The surface covered by this nanobody (VHH) was a largely helical patch, part nonpolar and part charged, on an AcrR family transcriptional regulator from Herbiconiux. All structures and binding outcomes described here were computational estimates, and none was measured.

Target sequence: MPIQPIARVQNDVGAELRGIALQMFAENGYAGTSLQQIADAAGYSKSSVLYHFGSKESLFDAALRPAVEQLSLFLDSIVEKLMADDRRDGFVTEFIDLLLEHRLAAHIIINQGQTLSDIVVIDEARGLIDRIGESFMVGLPTPAQRIRLGVALAGAAYVMVASRPSVAEIEDVDEVREALIDVVTELITPLTR

Starting nanobody sequence: QVQLVESGGGLVQAGGSLRLSCAASGFTLAKYATRWYRQAPGKEREWVAAIMTIKNKAYYADSVKGRFTISRDNAKNTVYLQMNSLKPEDTAVYYCNVFEFRGFVTWYEYWGQGTQVTVSA

Co-folded model of the target and the binder:
Amino acid sequence: MPIQPIARVQNDVGAELRGIALQMFAENGYAGTSLQQIADAAGYSKSSVLYHFGSKESLFDAALRPAVEQLSLFLDSIVEKLMADDRRDGFVTEFIDLLLEHRLAAHIIINQGQTLSDIVVIDEARGLIDRIGESFMVGLPTPAQRIRLGVALAGAAYVMVASRPSVAEIEDVDEVREALIDVVTELITPLTR
Amino acid sequence: QVQLVESGGGLVQAGGSLRLSCAASGFTLAKYATRWYRQAPGKEREWVAAIMTIKNKAYYADSVKGRFTISRDNAKNTVYLQMNSLKPEDTAVYYCNVFEFRGFVTWYEYWGQGTQVTVSA
Repeated sequence: MPIQPIARVQNDVGAELRGIALQMFAENGYAGTSLQQIADAAGYSKSSVLYHFGSKESLFDAALRPAVEQLSLFLDSIVEKLMADDRRDGFVTEFIDLLLEHRLAAHIIINQGQTLSDIVVIDEARGLIDRIGESFMVGLPTPAQRIRLGVALAGAAYVMVASRPSVAEIEDVDEVREALIDVVTELITPLTR
Repeated sequence: QVQLVESGGGLVQAGGSLRLSCAASGFTLAKYATRWYRQAPGKEREWVAAIMTIKNKAYYADSVKGRFTISRDNAKNTVYLQMNSLKPEDTAVYYCNVFEFRGFVTWYEYWGQGTQVTVSA
């Protein structure tokens, strides 16, 4: 009979702290959030939070790291596949799902990123987003084509991060997902060969 | 201040080869995708080739595939376009280009002055 690893129990506490921290960083800002506040919200002591993460910056990094890893995978997918057949609309679903799955992280990166540019995980995320934009646009020779793509992608991202982070629990998430896919697809269809 | 300078153009007979260079100052080419465009007299500027930052992935217009090769030398902050099996149809001014992106928005466009390539029959 297989025995569940003890690492899952430790990851459950760490995962809980990362989740609560992510919500608080998105809602109150990085500077406006303390380890004590995170500990209080999670029902742990500050010492326990320090034991798991060591610092506020380390916890912040850990909270954002899953989103940054998914950005990197998305960039790899674009670079390897997009220009082979110029199928920009083939990545719309992946882009929207990335935004929805990591909405709190997107909220932080987009709304606080410039202020936090000295933080390593933020610098990484912004660089990946810049390379994603660059990769999408490499075959678009005119300003009008590049603006159309930019409006479609940046518009979808902004819509997802403009409201309060607690909006993430809105009903009908499938309806929002389909609407975003439809709108972005409609905007970028003239760019497909 | 950012500057792109193309060189290596000239007159060559059909079937010949040229190597174009795009040297950058004021920024690091390795951080951005670099593109070659060309413009023949009376025609619109057309994309020729690109080299990406990630994995050095290179892309080519159908009209130049198999004949042209784009490459980058990070130590010299220079991108090259090796043009083989040149045809009179390749006659154009060739431009080096970089877009600087902030998210999904083109923040700046940088273009060189261009270098003339003339392919005689």

Residues are numbered sequentially along each chain, not by an antibody scheme. At the start, the binder's CDR2 lay across target L75, V79 and M83, while CDR3 reached target F95, I132 and L153 and formed a salt bridge with R146. Target E134 sat between these areas, in contact with all three CDRs. Each mutant was made from, and compared with, the parent sequence, meaning the best design up to that point.

The first mutant carried F104L in CDR3, where the phenylalanine had rested among target F95, I132, G133, L153 and A154. Incorporating F104L was predicted to reduce affinity. The mutant could not be placed reliably on the target, so there were no new contacts to explain the result. Leucine is nonpolar but smaller than phenylalanine, and may have fitted less well with the loop as it then stood.

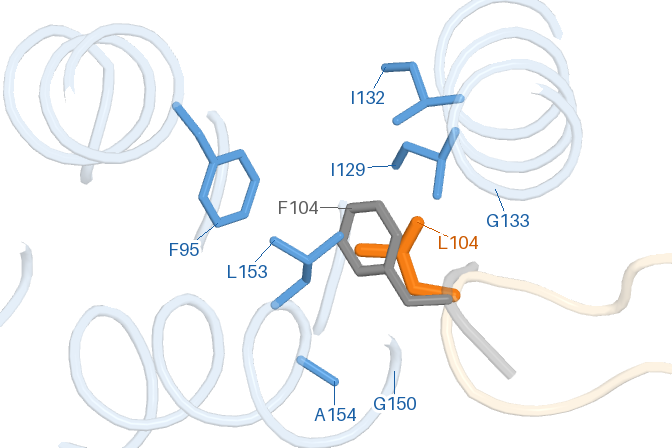
F104L is shown near target F95, I132, L153 and A154, with the old side chain in gray, the new one in orange and target residues in blue. Throughout, dashed lines are the polar contacts of just the one model drawn; some don't hold up in repeat predictions, and the text doesn't count them.

R102Y, also in CDR3, replaced an arginine that only grazed target D130. With R102Y, the binder was predicted to rank below the parent sequence. Its position on the target was uncertain. A positive charge near the aspartate may have been useful, although so light a contact was thin evidence for this.

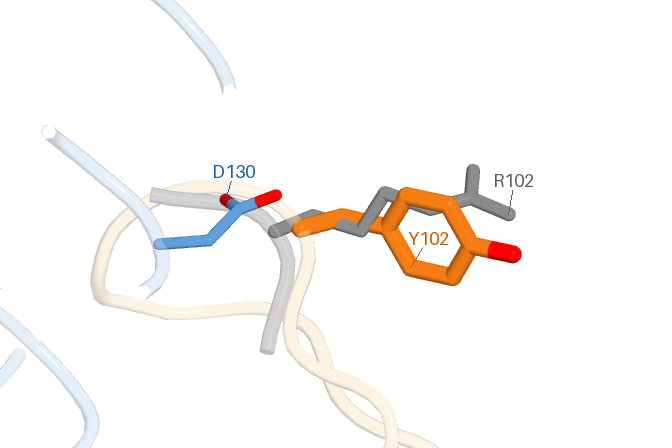
R102Y is shown with target D130.

In CDR2, I54T changed an isoleucine that lay against target L75 and V79. When introduced into the binder, I54T severely impaired predicted binding. No dependable model of the complex emerged. Threonine keeps the branched shape but brings a hydroxyl, which was probably a poor match for these nonpolar neighbors.

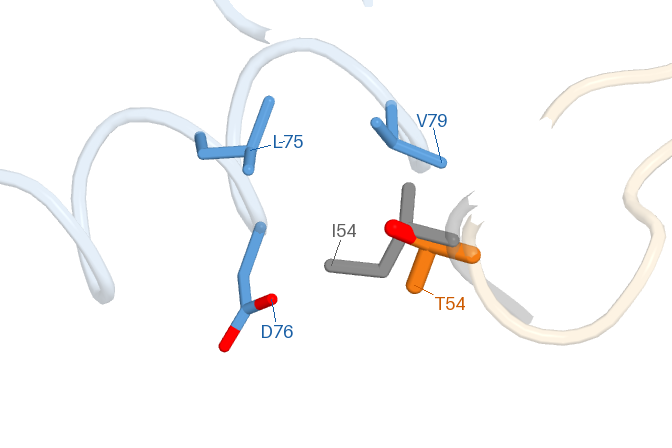
I54T is shown with target L75, D76 and V79, the mutant being laid onto the parent's pose.

One position earlier, T53S removed a methyl group from a threonine that made only faint contact with target R131 and E134. Incorporating this substitution was predicted to boost affinity. The serine formed hydrogen bonds with both target residues, perhaps because its hydroxyl could turn toward them more freely without the methyl. T53S was carried forward into the parent sequence.

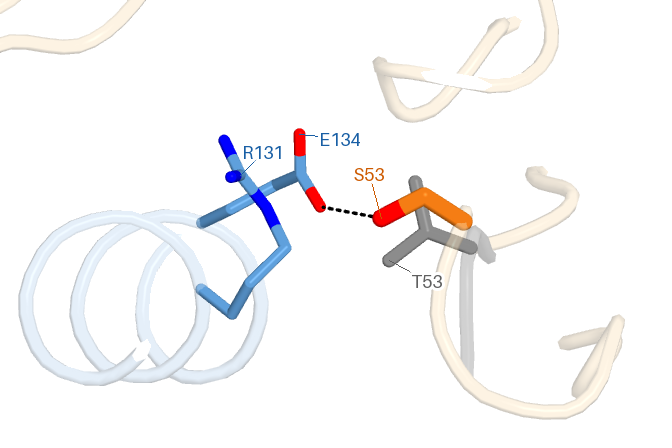
T53S is shown with target R131 and E134.

I54V shortened the CDR2 isoleucine, which in this parent touched target L75 and R131. With I54V, the binder was expected to rank alongside the parent sequence. Valine kept those contacts and also met target V79. Since valine and threonine are nearly the same size, the earlier penalty for I54T probably came from polarity more than from lost bulk. The parent retained I54.

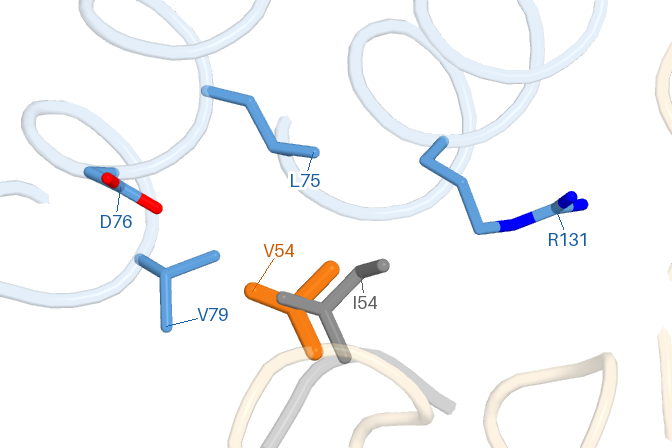
I54V is shown with target L75, V79 and R131.

Y59I replaced a CDR2 tyrosine that hydrogen-bonded to the backbone of target V79 and leaned against M83 and V138. In this binder, Y59I impaired modelled binding. The isoleucine kept only a glancing contact with target V138. Elsewhere, binder R35 gained a hydrogen bond to the V138 backbone, and binder V105 and W107 met target G150 and I147, respectively. These gains apparently did not make up for the loss of the ring's reach toward target M83, and Y59 stayed.

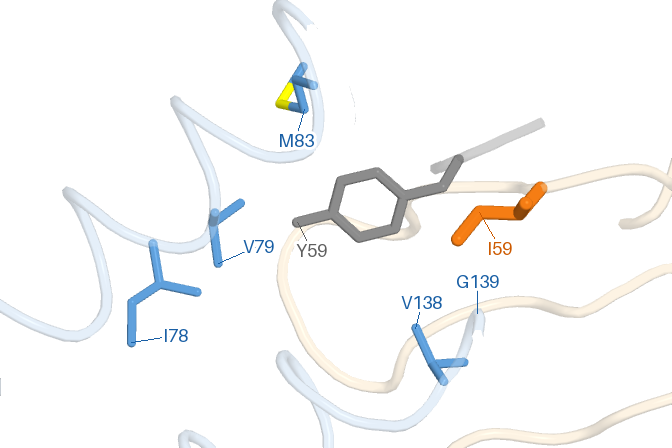
Y59I is shown with target V79, M83 and V138.

F101A cut back a CDR3 phenylalanine that had covered target E134 and M137. Incorporating F101A was predicted to raise affinity. The alanine sat against target G133 and E134, and binder F99 took up contact with M137. Binder K31 and S53 gained backbone hydrogen bonds to target R131 and E134, respectively, while binder F104 lost touch with target A154. The ring may have been holding the binder away from this helix, with the smaller residue letting it settle closer. The parent sequence now carried T53S and F101A.

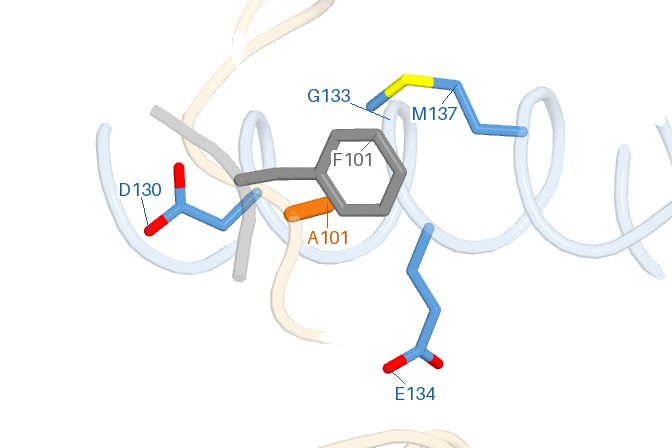
F101A is shown with target G133, E134 and M137.

N56G removed the side chain of a CDR2 asparagine that had no consistent contact with the target. With N56G, the binder was predicted to rank level with the parent sequence. Glycine made no steady contact either, and the backbone hydrogen bond from binder K31 to target R131 disappeared. Neither the asparagine nor that bond seemed to matter much, and the substitution was not kept.

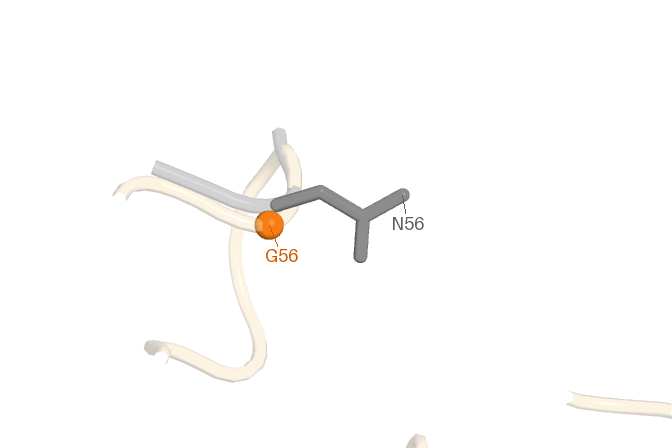
N56G is shown with no target residue close enough to be drawn.

The next mutant combined M52L, I54V and F104L. In CDR2, M52 had touched target E134 and V138, and I54 had touched L75. In CDR3, F104 had contacted target F95, I129, I132, G133 and L153. Introduced together, the substitutions improved predicted binding. L52 kept the methionine's partners, V54 added target V79, and L104 kept all the phenylalanine's partners except G133. Binder R35 came to rest against target V138, while binder K31 and S53 lost their hydrogen bonds to target R131.

No single substitution could be credited. M52L was never tested alone, and in earlier parents I54V had been neutral and F104L unfavorable. The effect of leucine at binder position 104 may therefore have depended on its surroundings, which by now included A101. All three substitutions joined the parent sequence.

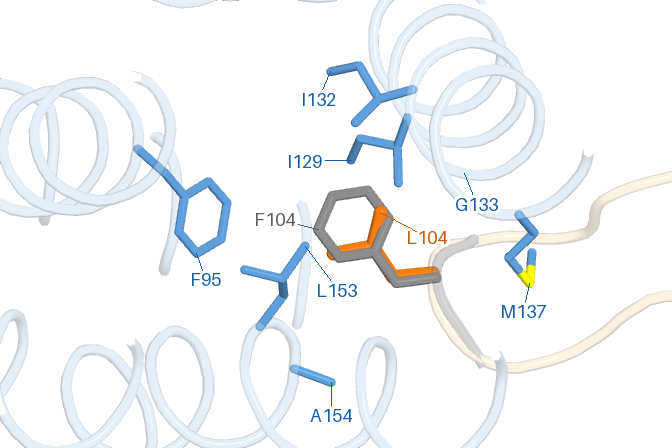
F104L is shown with target F95, I129, I132 and L153.

L52H, A58V and F99Y were then made together. Binder L52 had lain against target E134 and V138, binder A58 had brushed target M83, and binder F99 had covered target M137, V138 and R146. Incorporating the set was predicted to reduce affinity sharply. H52 moved toward target V79 and hydrogen-bonded to S135, V58 had no lasting contact, and Y99 hydrogen-bonded to target R146 but left M137 and V138. Binder W47 and Y59 gained contacts with target M83 and V138, respectively, but binder S53 lost its backbone bond to target E134 and binder A101 left G133. Exchanging central nonpolar contacts for polar ones was plausibly a poor trade, though the blame could not be divided. None was retained.

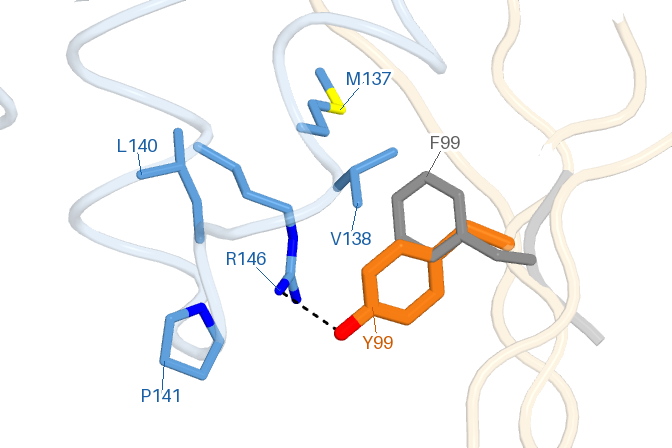
F99Y is shown with target M137, V138 and R146.

V105Y enlarged a CDR3 valine that sat against target G150. With V105Y, the binder was expected to rank below the parent sequence. The tyrosine kept that contact and reached target A154 as well, so the contacts did not explain the decline. A large ring may have been awkward so close to the helix backbone, and V105 stayed.

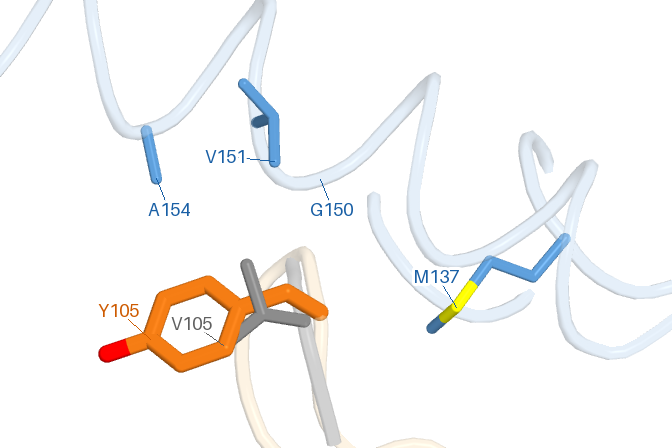
V105Y is shown with target G150 and A154.

Y59F removed the hydroxyl from the CDR2 tyrosine, which now lay against target L82 and M83. When introduced into the binder, Y59F had little effect on predicted binding. Phenylalanine made the same contacts. Taken with Y59I, this suggested that the aromatic ring was the useful part and that the hydroxyl was dispensable in this parent. The tyrosine was left in place.

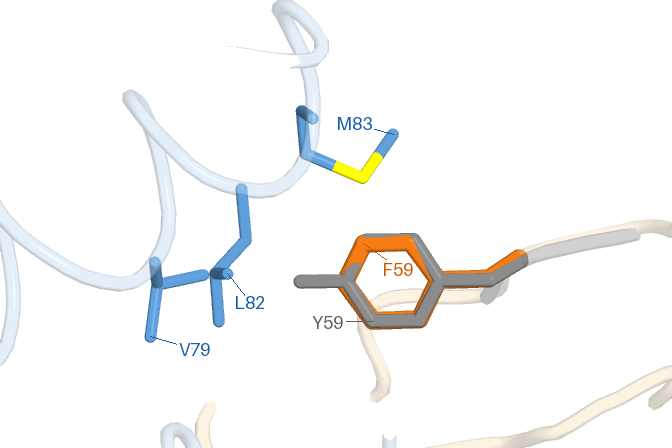
Y59F is shown with target V79, L82 and M83.

Another mutant combined Y32G in CDR1 with G103N and L104M in CDR3. Binder Y32 had skimmed target E134, the backbone of binder G103 had hydrogen-bonded to target D130, and binder L104 had nestled among target F95, I129, I132 and L153. Incorporating these substitutions was predicted to lower affinity. G32 and N103 preserved the old contacts, but M104 no longer reached target F95 or I129, and binder V54 lost target V79. Thinner nonpolar packing was one possible cause, and altered loop flexibility from moving a glycine was another. The parent sequence was unchanged.

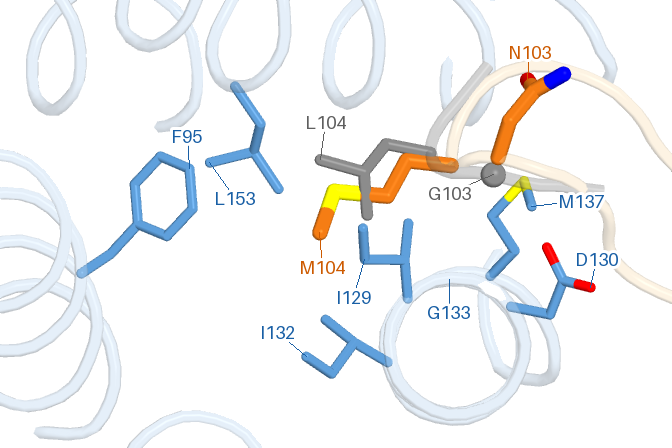
L104M and G103N are shown with target F95, I129, D130, I132 and L153.

S53R replaced the CDR2 serine that hydrogen-bonded to target E134 through both its backbone and its side chain. With S53R, the binder was predicted to rank far below the parent sequence. The arginine formed a salt bridge with target E134 in place of those bonds, and framework W47 of the binder touched target G139. As with T53S, the result suggested that a compact side chain suited this spot, even over one of complementary charge. S53 was retained.

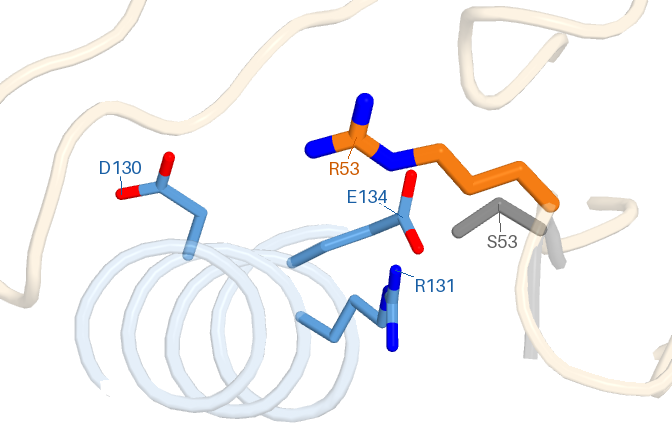
S53R is shown with target D130, R131 and E134.

In CDR1, A33F changed an alanine that sat against target E134 and hydrogen-bonded to it through the backbone. In this binder, A33F greatly impaired modelled binding. The phenylalanine found no steady partner, binder R35 lost its hydrogen bond to the target V138 backbone, and binder L52 lost V138 too. R35 also moved away from the like charge of target R146, but any relief was evidently outweighed. The ring probably had no room and displaced the binder, so A33 stayed.

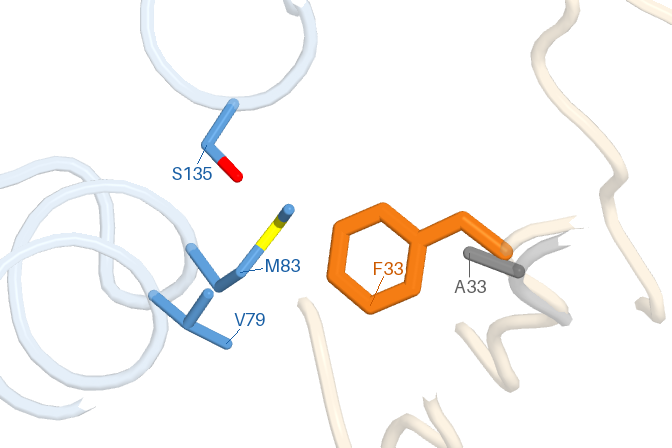
A33F is shown with target V79, M83 and S135, the old binder being laid onto the new pose.

F99K put a lysine in place of the CDR3 ring that covered target M137, V138 and R146. Incorporating F99K was predicted to weaken affinity greatly. The mutant's placement was too uncertain for contacts to be read. Lysine would have removed a broad nonpolar face and brought a positive charge near target R146, either of which could have been costly. F99 was kept.

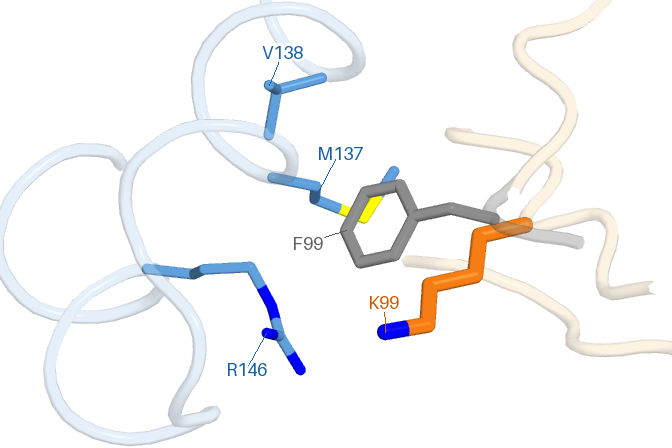
F99K is shown with target M137, V138 and R146.

L104N changed the CDR3 leucine lodged among target F95, I129, I132 and L153. With L104N, the binder was expected to rank far beneath the parent sequence. Again there was no trustworthy bound arrangement. Asparagine is close to leucine in shape, but its amide would probably have lost water without finding hydrogen-bond partners among these side chains. The leucine remained.

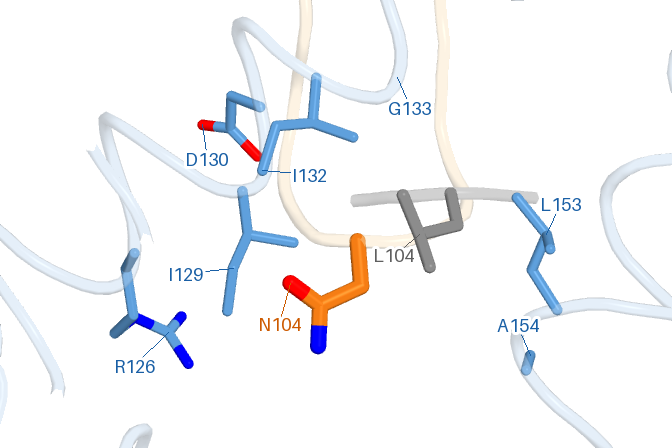
L104N is shown with target I129, I132 and L153, the mutant being laid onto the parent's pose.

K55G in CDR2 was combined with L104I and W107Y in CDR3. Binder K55 had formed a salt bridge with target D76, binder L104 had occupied the same nonpolar hollow, and binder W107 had spanned target M137, P143, R146 and I147. Introduced together, the substitutions severely impaired predicted binding. The salt bridge vanished, and I104 touched only target L153 and A154. Y107 kept target M137 and R146, hydrogen-bonding to the latter, but lost P143 and I147. Binder Y59 also left target M83. Losses across the interface probably added up, although no substitution was isolated, and none was kept.

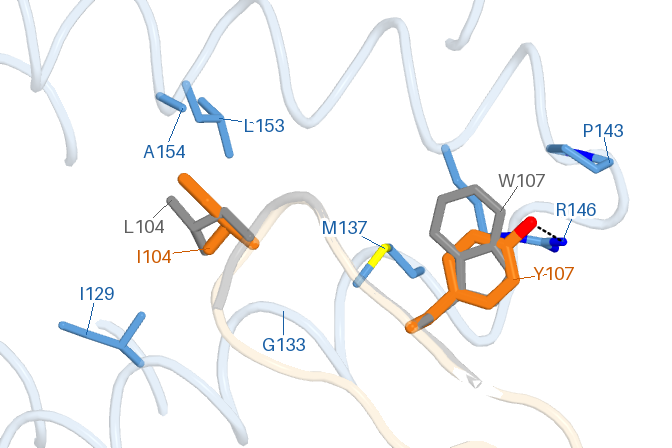
L104I and W107Y are shown with target I129, M137, P143, R146 and L153.

The best design overall carried M52L, T53S, I54V, F101A and F104L. It had a confidently modelled interface and was predicted to bind far better than the starting nanobody.

Final nanobody sequence: QVQLVESGGGLVQAGGSLRLSCAASGFTLAKYATRWYRQAPGKEREWVAAILSVKNKAYYADSVKGRFTISRDNAKNTVYLQMNSLKPEDTAVYYCNVFEARGLVTWYEYWGQGTQVTVSA

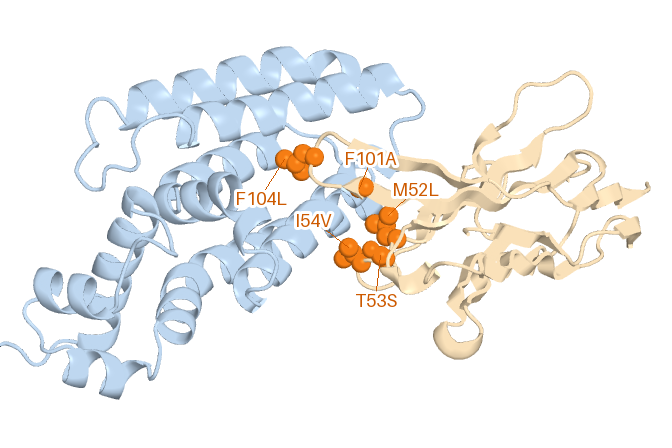
The final complex is shown with the target in pale blue, the binder in pale orange and the side chains that differ from the start as orange spheres.

For this target, the predictions favored small residues around E134 and nonpolar ones to either side. Near that glutamate, alanine at binder positions 33 and 101 and serine at 53 appeared to allow a close approach and backbone hydrogen bonding. On the target L75 to M83 side, the preference was for valine or isoleucine at binder position 54 and an aromatic ring at 59. Target M137 and V138 were well served by binder F99, with L52 beside it. The hollow formed by target F95, I129, I132 and L153 took leucine or phenylalanine at binder position 104, depending on the surrounding sequence, and valine was preferred to tyrosine at 105. The favored design also kept binder W107 across target M137, P143 and I147, and salt bridges from binder K55 and E109 to target D76 and R146, though these were never tested individually.

The predictions argued against bulk at binder positions 33, 53 and 101, small polar side chains at 54 and 104, lysine at 99, and tyrosine in place of R102. A new hydrogen bond or salt bridge did not rescue mutants that gave up close contacts at the center of the site.